The site on this bacterial AraC-family transcriptional regulator poses an awkward chemical problem. Its nonpolar side chains are spread between a loop and a helix, with polar and charged groups close by, so a binder must cover the greasy surface without burying those groups unpaired. All structures and binding effects described here come from computation, not from experiment.

The target: MSHLSPVIYGRQFRSGFTVLPRHRHGDSYLALVLSGGYEEAGDGGRHRVRPGQVVMHGAFEAHLNRYDAKGSEVLDLALPSWMELSTALMQAPDPDTAVRLAERDPNEALAFLLATMKPQSPQFIDWPDELAHAMVRDPHLRLQDWARERQLADATISRGFRQVFGIAPSAYRAQLKGRLAWRQAAGGRETLSSIAACAGFCDQAHMTHTVRAVTGRTPGAWRRHVK

The starting design, a 90-residue minibinder: MKEDEVEKLLDKLPDIIEEYRKKTKEELIEDIDETLEKFEKIMDELRKIANQENKLRMLKLLFKLWLLAPKDEREKIDEEAKKIFKGFRR

Computed backbone of the complex, before any changes:
Amino acid sequence: MSHLSPVIYGRQFRSGFTVLPRHRHGDSYLALVLSGGYEEAGDGGRHRVRPGQVVMHGAFEAHLNRYDAKGSEVLDLALPSWMELSTALMQAPDPDTAVRLAERDPNEALAFLLATMKPQSPQFIDWPDELAHAMVRDPHLRLQDWARERQLADATISRGFRQVFGIAPSAYRAQLKGRLAWRQAAGGRETLSSIAACAGFCDQAHMTHTVRAVTGRTPGAWRRHVK
Amino acid sequence: MKEDEVEKLLDKLPDIIEEYRKKTKEELIEDIDETLEKFEKIMDELRKIANQENKLRMLKLLFKLWLLAPKDEREKIDEEAKKIFKGFRR
């Protein structure tokens, strides 16, 4: 079940061993880990996030978090909605300064982090991570063919992917396509039928249903509503 | 090559940001449309040839302008940014 809750900005605490099920927000934001840590699995892949590291989240990007035994303290900062890069793990070399700036003005902390943080390499290369990447790269990916190539049974794919990402592979792909279509409808000039074809939908009606499921509005509403 | 062209275009944006930064509070409101128009022209050319590394540089520069803009005018920048950065998925 899709879950559209607002981001609560600032310093946040999560209890140890908590699993925060797959969820999404309408806001773009980043999370700087101050203590503890967690594993995140979502639309931007899977990351182990440790103190001093940052994950960027775009609007309607979905993810699941598994918190370490000690839990985690994070600093959540709002991003402008247009600051959507692929989710990437970043290293912040001076998180204490970011915290001090955020107490004064969160936008100063954000400017500081953007100026100083550096990309980190991907950490996970297991088959669920490969499948997630393959679905991002190819909206027309046939899951049965992918599984056969790797000599994995369909049931293994479904259960193993769900264990990591908290969602079945076909639903994950549908949500990725819907999010892509939403970005193009809201931010671009392409016809909705062209967007449906590019995003890998068989028709515009299916795209409309999926975008509404992911974002709460139709692609047409997003195009009209963007002022 | 294209890397040289990208760098030349990126180098124009700080001057626009600095000119805007020096304006009075009233001028920040009055001149945002003109400033954004100048910024947009350069951003449009950049998005045609930019890669993911350049996308981050473009985002940082646009955010600097966004911070300078009066809060009530930031929606204009938000709307324009959505158009510029669509398709930077790869």

At the outset, the binder's third helix makes most of the contact. Its Phe63 lies among the target's Pro80, Trp82, Met83, Leu110, Ala111 and Leu114, while its Leu59, Leu62 and Trp66 gather around target Trp82. From the fourth helix, Asp78 hydrogen-bonds to that same tryptophan. Each candidate is compared with its parent, the best design so far, and mutations always refer to the binder.

## Candidate 1: positions 59 and 66

Leu59 to Met with Trp66 to Leu is predicted to be tolerated, with no clear gain. Met59 keeps contact with target Trp82 and exchanges target Leu85 for Met83. The smaller Leu66 loses target Pro80 and only grazes Trp82. Gains elsewhere, including a backbone hydrogen bond from binder Gly87 to target Gly187, may offset this. The parent stays.

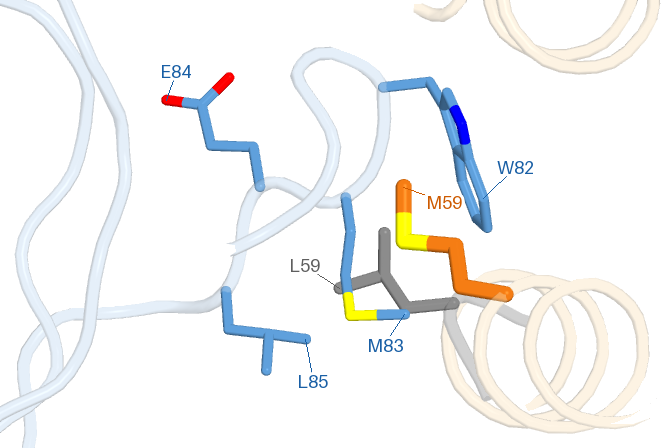
Leu59 to Met beside target Trp82, Met83 and Leu85, with the old side chain gray, the new one orange and target residues blue. The close-ups each come from a single predicted structure, whose polar contacts are dashed; the description keeps to bonds found in a majority of the models.

## Candidate 2: positions 55 and 74

With Lys55 to Leu and Arg74 to Ala, predicted affinity decreases sharply, and the binder has no reliable placement. The old side chains only brushed target Glu84 and Asn107, respectively, so the contacts do not explain so large a loss. Both mutations remove positive charge, which may matter, and both are dropped.

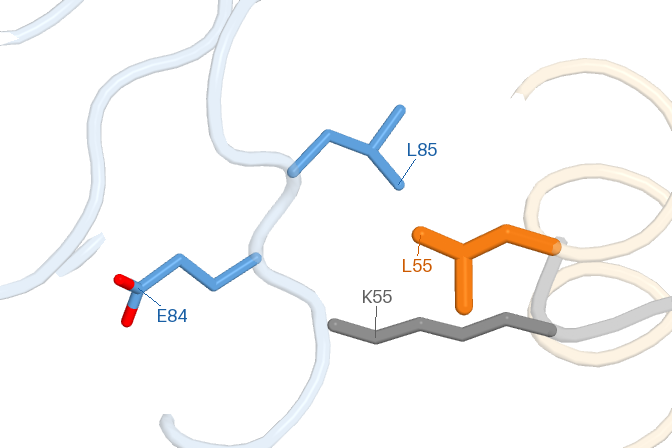
Lys55 to Leu near target Glu84 and Leu85.

## Candidate 3: positions 60 and 63

Lys60 to Ile plus Phe63 to Met is predicted to be severely damaging, leaving no trustworthy model of the complex. Lys60 lay against target Leu114 and hydrogen-bonded to its backbone, which an isoleucine side chain cannot do. Methionine also lacks the flat ring with which Phe63 bridged the target's loop and helix. Either loss could be responsible.

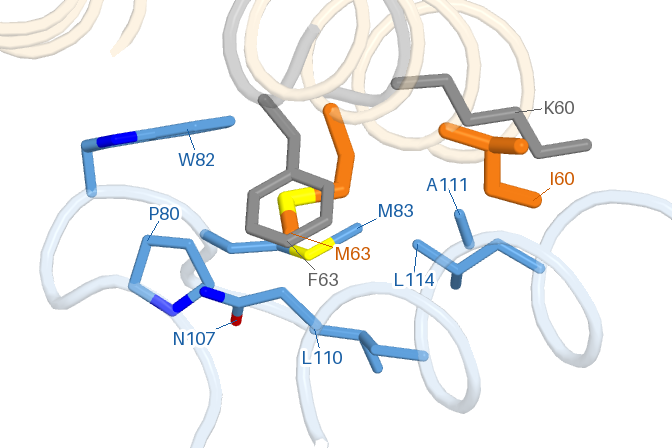
Lys60 to Ile and Phe63 to Met, with target Trp82, Met83, Leu110 and Leu114.

## Candidate 4: position 52

Gln52 to Asn is predicted to bind far more weakly, with no dependable binding arrangement. The amide survives, just one methylene closer to the backbone, and Gln52 has no persistent target contact in the parent. The contacts offer no explanation, although asparagine is generally less favorable in a helix. Glutamine stays.

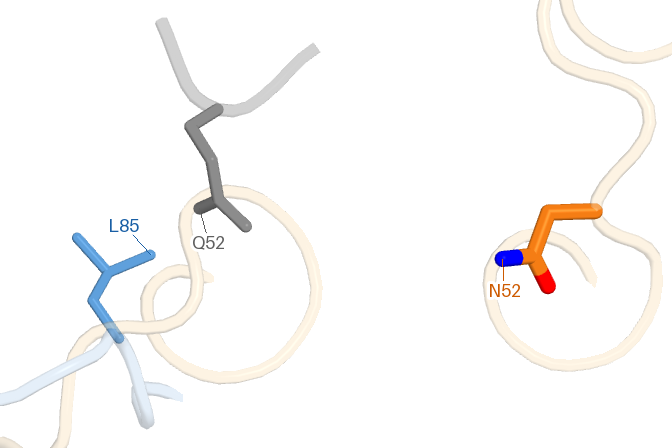
Gln52 to Asn near target Leu85, with the variant superposed on the parent's pose.

## Candidate 5: positions 63 and 67

Phe63 to Val together with Leu67 to Glu is predicted to impair binding greatly, and the docking becomes uncertain. Valine probably cannot fill the space between target Trp82 and Leu114. Glutamate replaces a leucine resting on target Asn107 and may put negative charge near target Glu108. The effects cannot be separated, and neither mutation is kept.

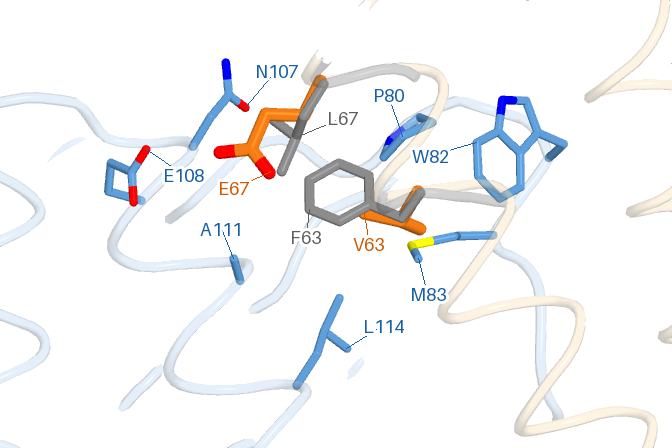
Phe63 to Val and Leu67 to Glu near target Trp82, Asn107, Glu108 and Leu114, with the variant superposed on the parent's pose.

## Candidate 6: position 58

The modelled interface deteriorates with Met58 to Phe. Neither side chain makes lasting contact with the target, but binder Leu56 loses its hold on target Leu85. The effect is presumably indirect, perhaps because the rigid ring disturbs the binder's own packing. The parent is unchanged.

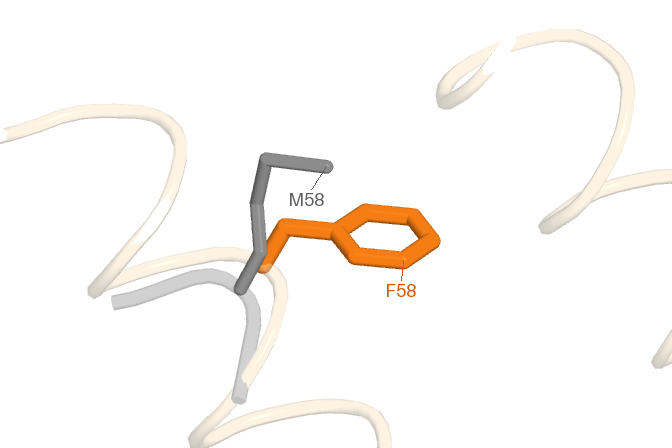
Met58 to Phe, with no target residue near enough to be drawn.

## Candidate 7: positions 63 and 86

Phe63 to His with Lys86 to Phe is predicted to be advantageous. His63 keeps a flat ring against target Leu110, Ala111 and Leu114 and adds a hydrogen bond to the backbone of target Asn107, while letting go of the loop around Trp82. Phe86 touches target Gly187, as the lysine did, but not Gly188.

The binder shifts, so that its Gln52 hydrogen-bonds to the backbone of target Ser86 and its Lys60 loses the bond to target Leu114. Histidine's combination of packing and polarity plausibly helps, but neither mutation can take sole credit. Both enter the new parent.

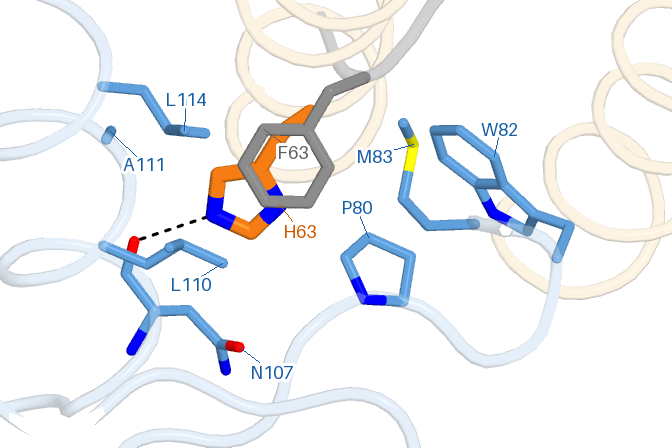
Phe63 to His among target Trp82, Asn107, Leu110, Ala111 and Leu114.

## Candidate 8: position 67

Leu67 to Met leaves predicted affinity essentially unchanged. The longer side chain retains target Asn107 and reaches Glu108, while binder Asp78 loses its hydrogen bond to target Trp82. This edge position seems to accept either nonpolar residue, and leucine remains.

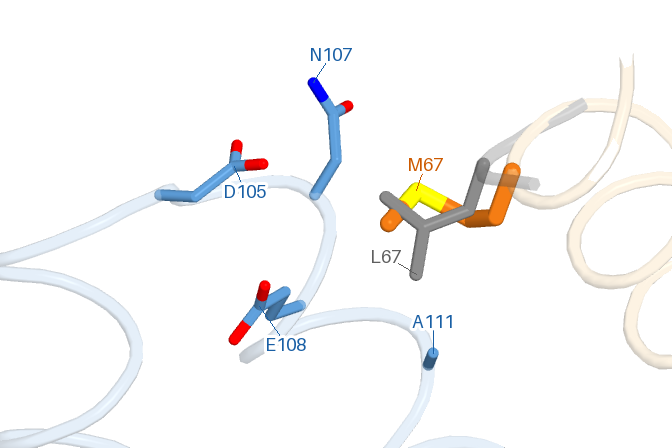
Leu67 to Met beside target Asn107, Glu108 and Ala111.

## Candidate 9: position 90

Predicted affinity decreases with Arg90 to Leu. The terminal arginine had no stable partner, and leucine merely skims target Ser86. The binder nevertheless moves: its Gln52 loses the backbone bond to target Ser86 and its Leu56 leaves target Met56. New contacts, such as binder Leu59 with target Leu85, apparently do not compensate, so arginine stays.

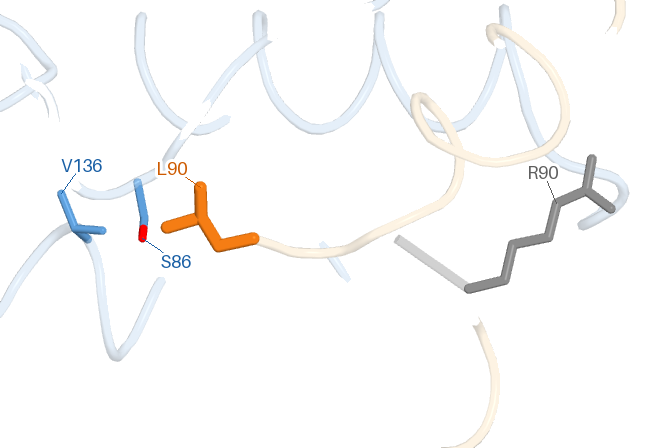
Arg90 to Leu near target Ser86 and Val136, with the old binder superposed on the new pose.

## Candidate 10: positions 63 and 86

His63 to Leu and Phe86 to Asp together are predicted to be very damaging, and no convincing complex emerges. Leucine has neither a ring nor a way to hydrogen-bond to target Asn107. Aspartate brings a charge where phenylalanine covered target Gly187, and burying it could be costly. Either may contribute, and both are discarded.

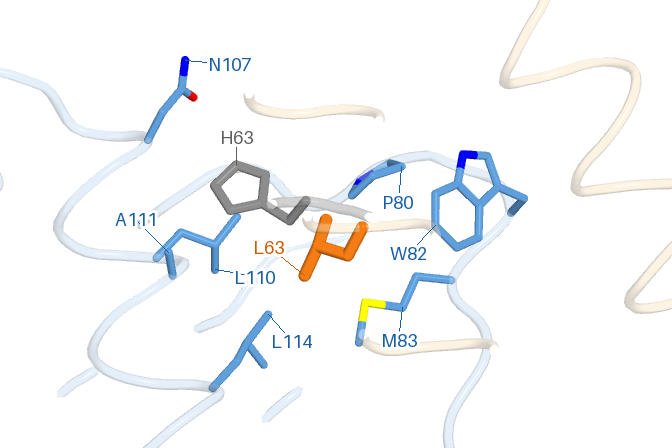
His63 to Leu among target Asn107, Leu110, Ala111 and Leu114.

## Candidate 11: positions 56, 66 and 82

The combination of Leu56 to Phe, Trp66 to Asn and Lys82 to Tyr is predicted to bind much more weakly, with its position on the target unresolved. The old residues touched target Met56, Asn107 and Trp82, respectively. Larger rings may crowd the first and third contacts, and asparagine offers far less surface than tryptophan, but no single cause is isolated. The parent stands.

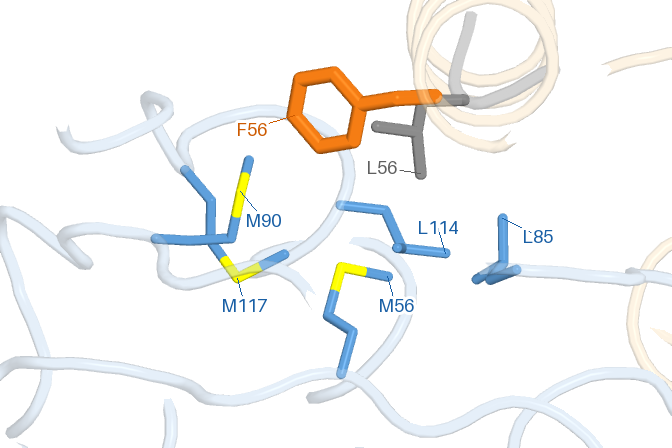
Leu56 to Phe near target Met56, Leu85, Leu114 and Met117.

## Candidate 12: position 60

With Lys60 to Tyr, the modelled interface improves greatly. Lysine touched target Leu114 and Ala115; tyrosine keeps both and extends to Ala111. Small alanine side chains leave a shallow surface on the target helix, which this ring seems to fit well. The binder shifts again, bringing its Leu56 onto target Met117 and its Leu59 back onto target Leu85, while its Gln52 hydrogen-bonds to target Ser86. This candidate becomes the parent.

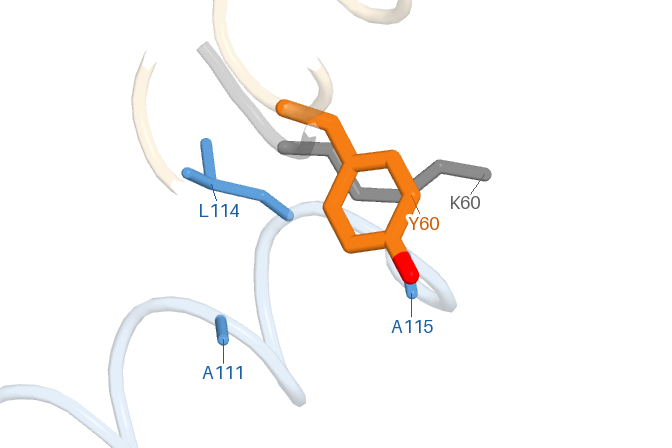
Lys60 to Tyr against target Ala111, Leu114 and Ala115.

## Candidate 13: position 60

Tyr60 to Trp is predicted to impair binding severely. Tryptophan touches the same target residues, Ala111, Leu114 and Ala115, and binder His63 even gains contact with target Asn107. The contacts therefore do not explain the loss. The bulkier indole may fit less well, or the missing hydroxyl may matter. Tyrosine is retained.

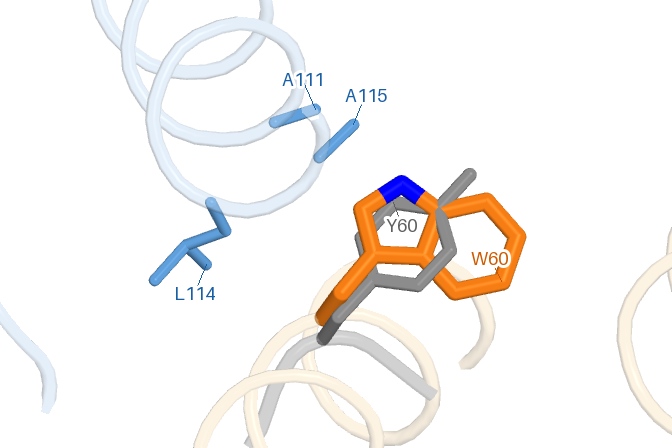
Tyr60 to Trp against target Ala111, Leu114 and Ala115.

## Candidate 14: positions 67, 70 and 79

Leu67 to Met, Pro70 to Asp and Glu79 to Lys are together predicted to be damaging. Met67 again adds target Glu108 to its Asn107 contact. Position 70 stays clear of the target, and position 79 loses a faint contact with target Val226 and Lys227. Binder Arg57 gains hydrogen bonds to the target backbone, but binder Trp66 leaves target Asn107. Since Met67 was neutral in an earlier parent, the loss of a loop-stiffening proline is one suspect, though unproven. The set is dropped.

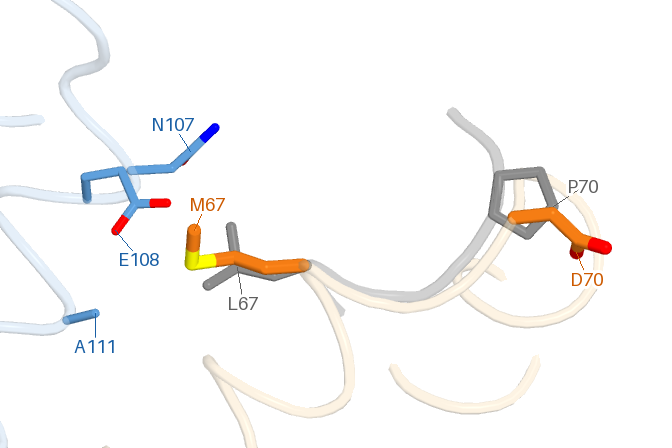
Leu67 to Met and Pro70 to Asp, with target Asn107, Glu108 and Ala111.

## Candidate 15: position 60

Predicted affinity decreases steeply with Tyr60 to Phe. Only the hydroxyl is removed, yet the binder docks differently, and the ring leaves target Ala111, Leu114 and Ala115 for the loop from Trp82 to Leu85. Tyrosine has no identified hydrogen bond here, so one can only infer that its polar tip favors the parent's orientation. Tyr60 stays.

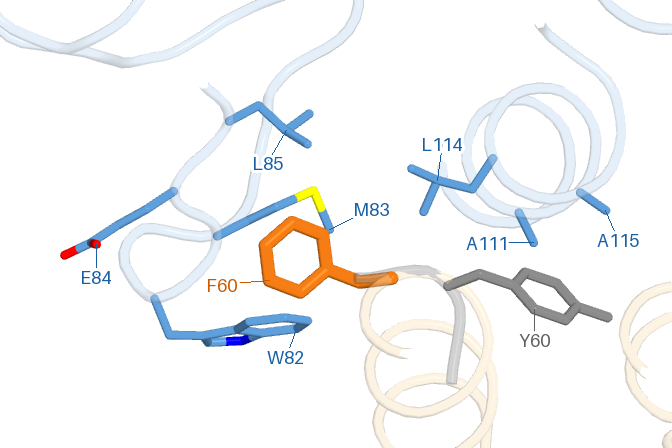
Tyr60 to Phe, with target Trp82 to Leu85, Ala111, Leu114 and Ala115.

## Candidate 16: positions 62, 79 and 85

Leu62 to Met, Glu79 to Lys and Phe85 to Met are together predicted to improve binding. Both methionines preserve contact with target Trp82, and their flexibility may let them mold to its indole. Position 85 loses a backbone hydrogen bond to target Arg183, and Lys79 has no lasting target contact. Binder Lys82 gains a hydrogen bond to target Ser81, while binder Phe86 trades target Trp182, Ala186 and Gly187 for Glu84. The credit cannot be divided, and all three mutations are carried forward.

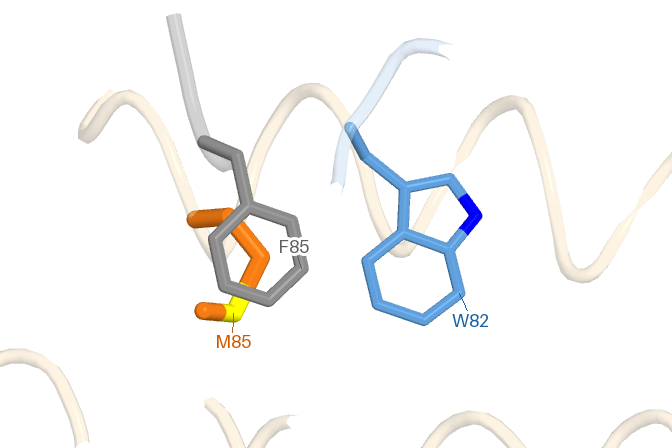
Phe85 to Met beside target Trp82.

## What the target wants

Candidate 16 is the best design overall. It is predicted to bind far more tightly than the start, through a confidently modelled interface, and differs by Tyr60, Met62, His63, Lys79, Met85 and Phe86.

Its sequence: MKEDEVEKLLDKLPDIIEEYRKKTKEELIEDIDETLEKFEKIMDELRKIANQENKLRMLYLMHKLWLLAPKDEREKIDKEAKKIMFGFRR

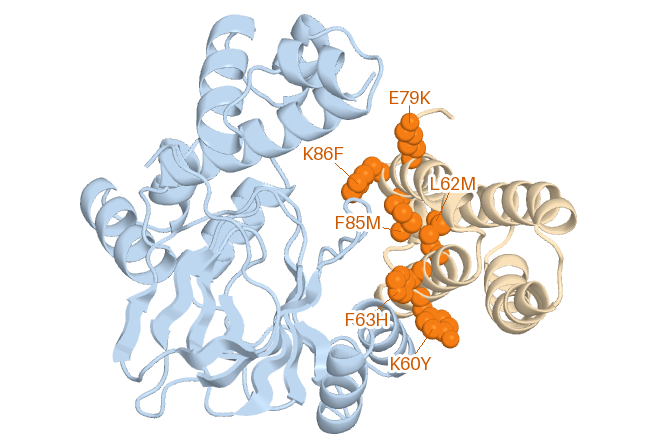
The whole final complex, with the target pale blue, the binder pale orange and side chains that differ from the start as orange spheres.

The predictions favor a nonpolar enclosure for target Trp82, formed by binder Leu59, Met62, Ala81, Met85 and Phe86, with Asp78 supplying a hydrogen bond. Along the target helix from Asn107 to Ala115, they favor rings with a polar group: tyrosine at binder position 60, the clearest single gain, and histidine at 63. Around these, binder Gln52 and Lys82 hydrogen-bond to target Ser86 and Ser81, respectively. Binder Leu56 covers target Leu114 and Met117, and binder Phe88 lies against target Arg183, Gln184, Gly187 and Gly188.

The predictions argue against tryptophan or phenylalanine at binder position 60, asparagine at 52, phenylalanine at 58 and leucine at 90. Nonaromatic residues at 63 and acidic ones at 67 or 86 also look risky, though they appeared only alongside other mutations. Binder Arg89 remains close to target Arg189, a possible repulsion that no candidate tests.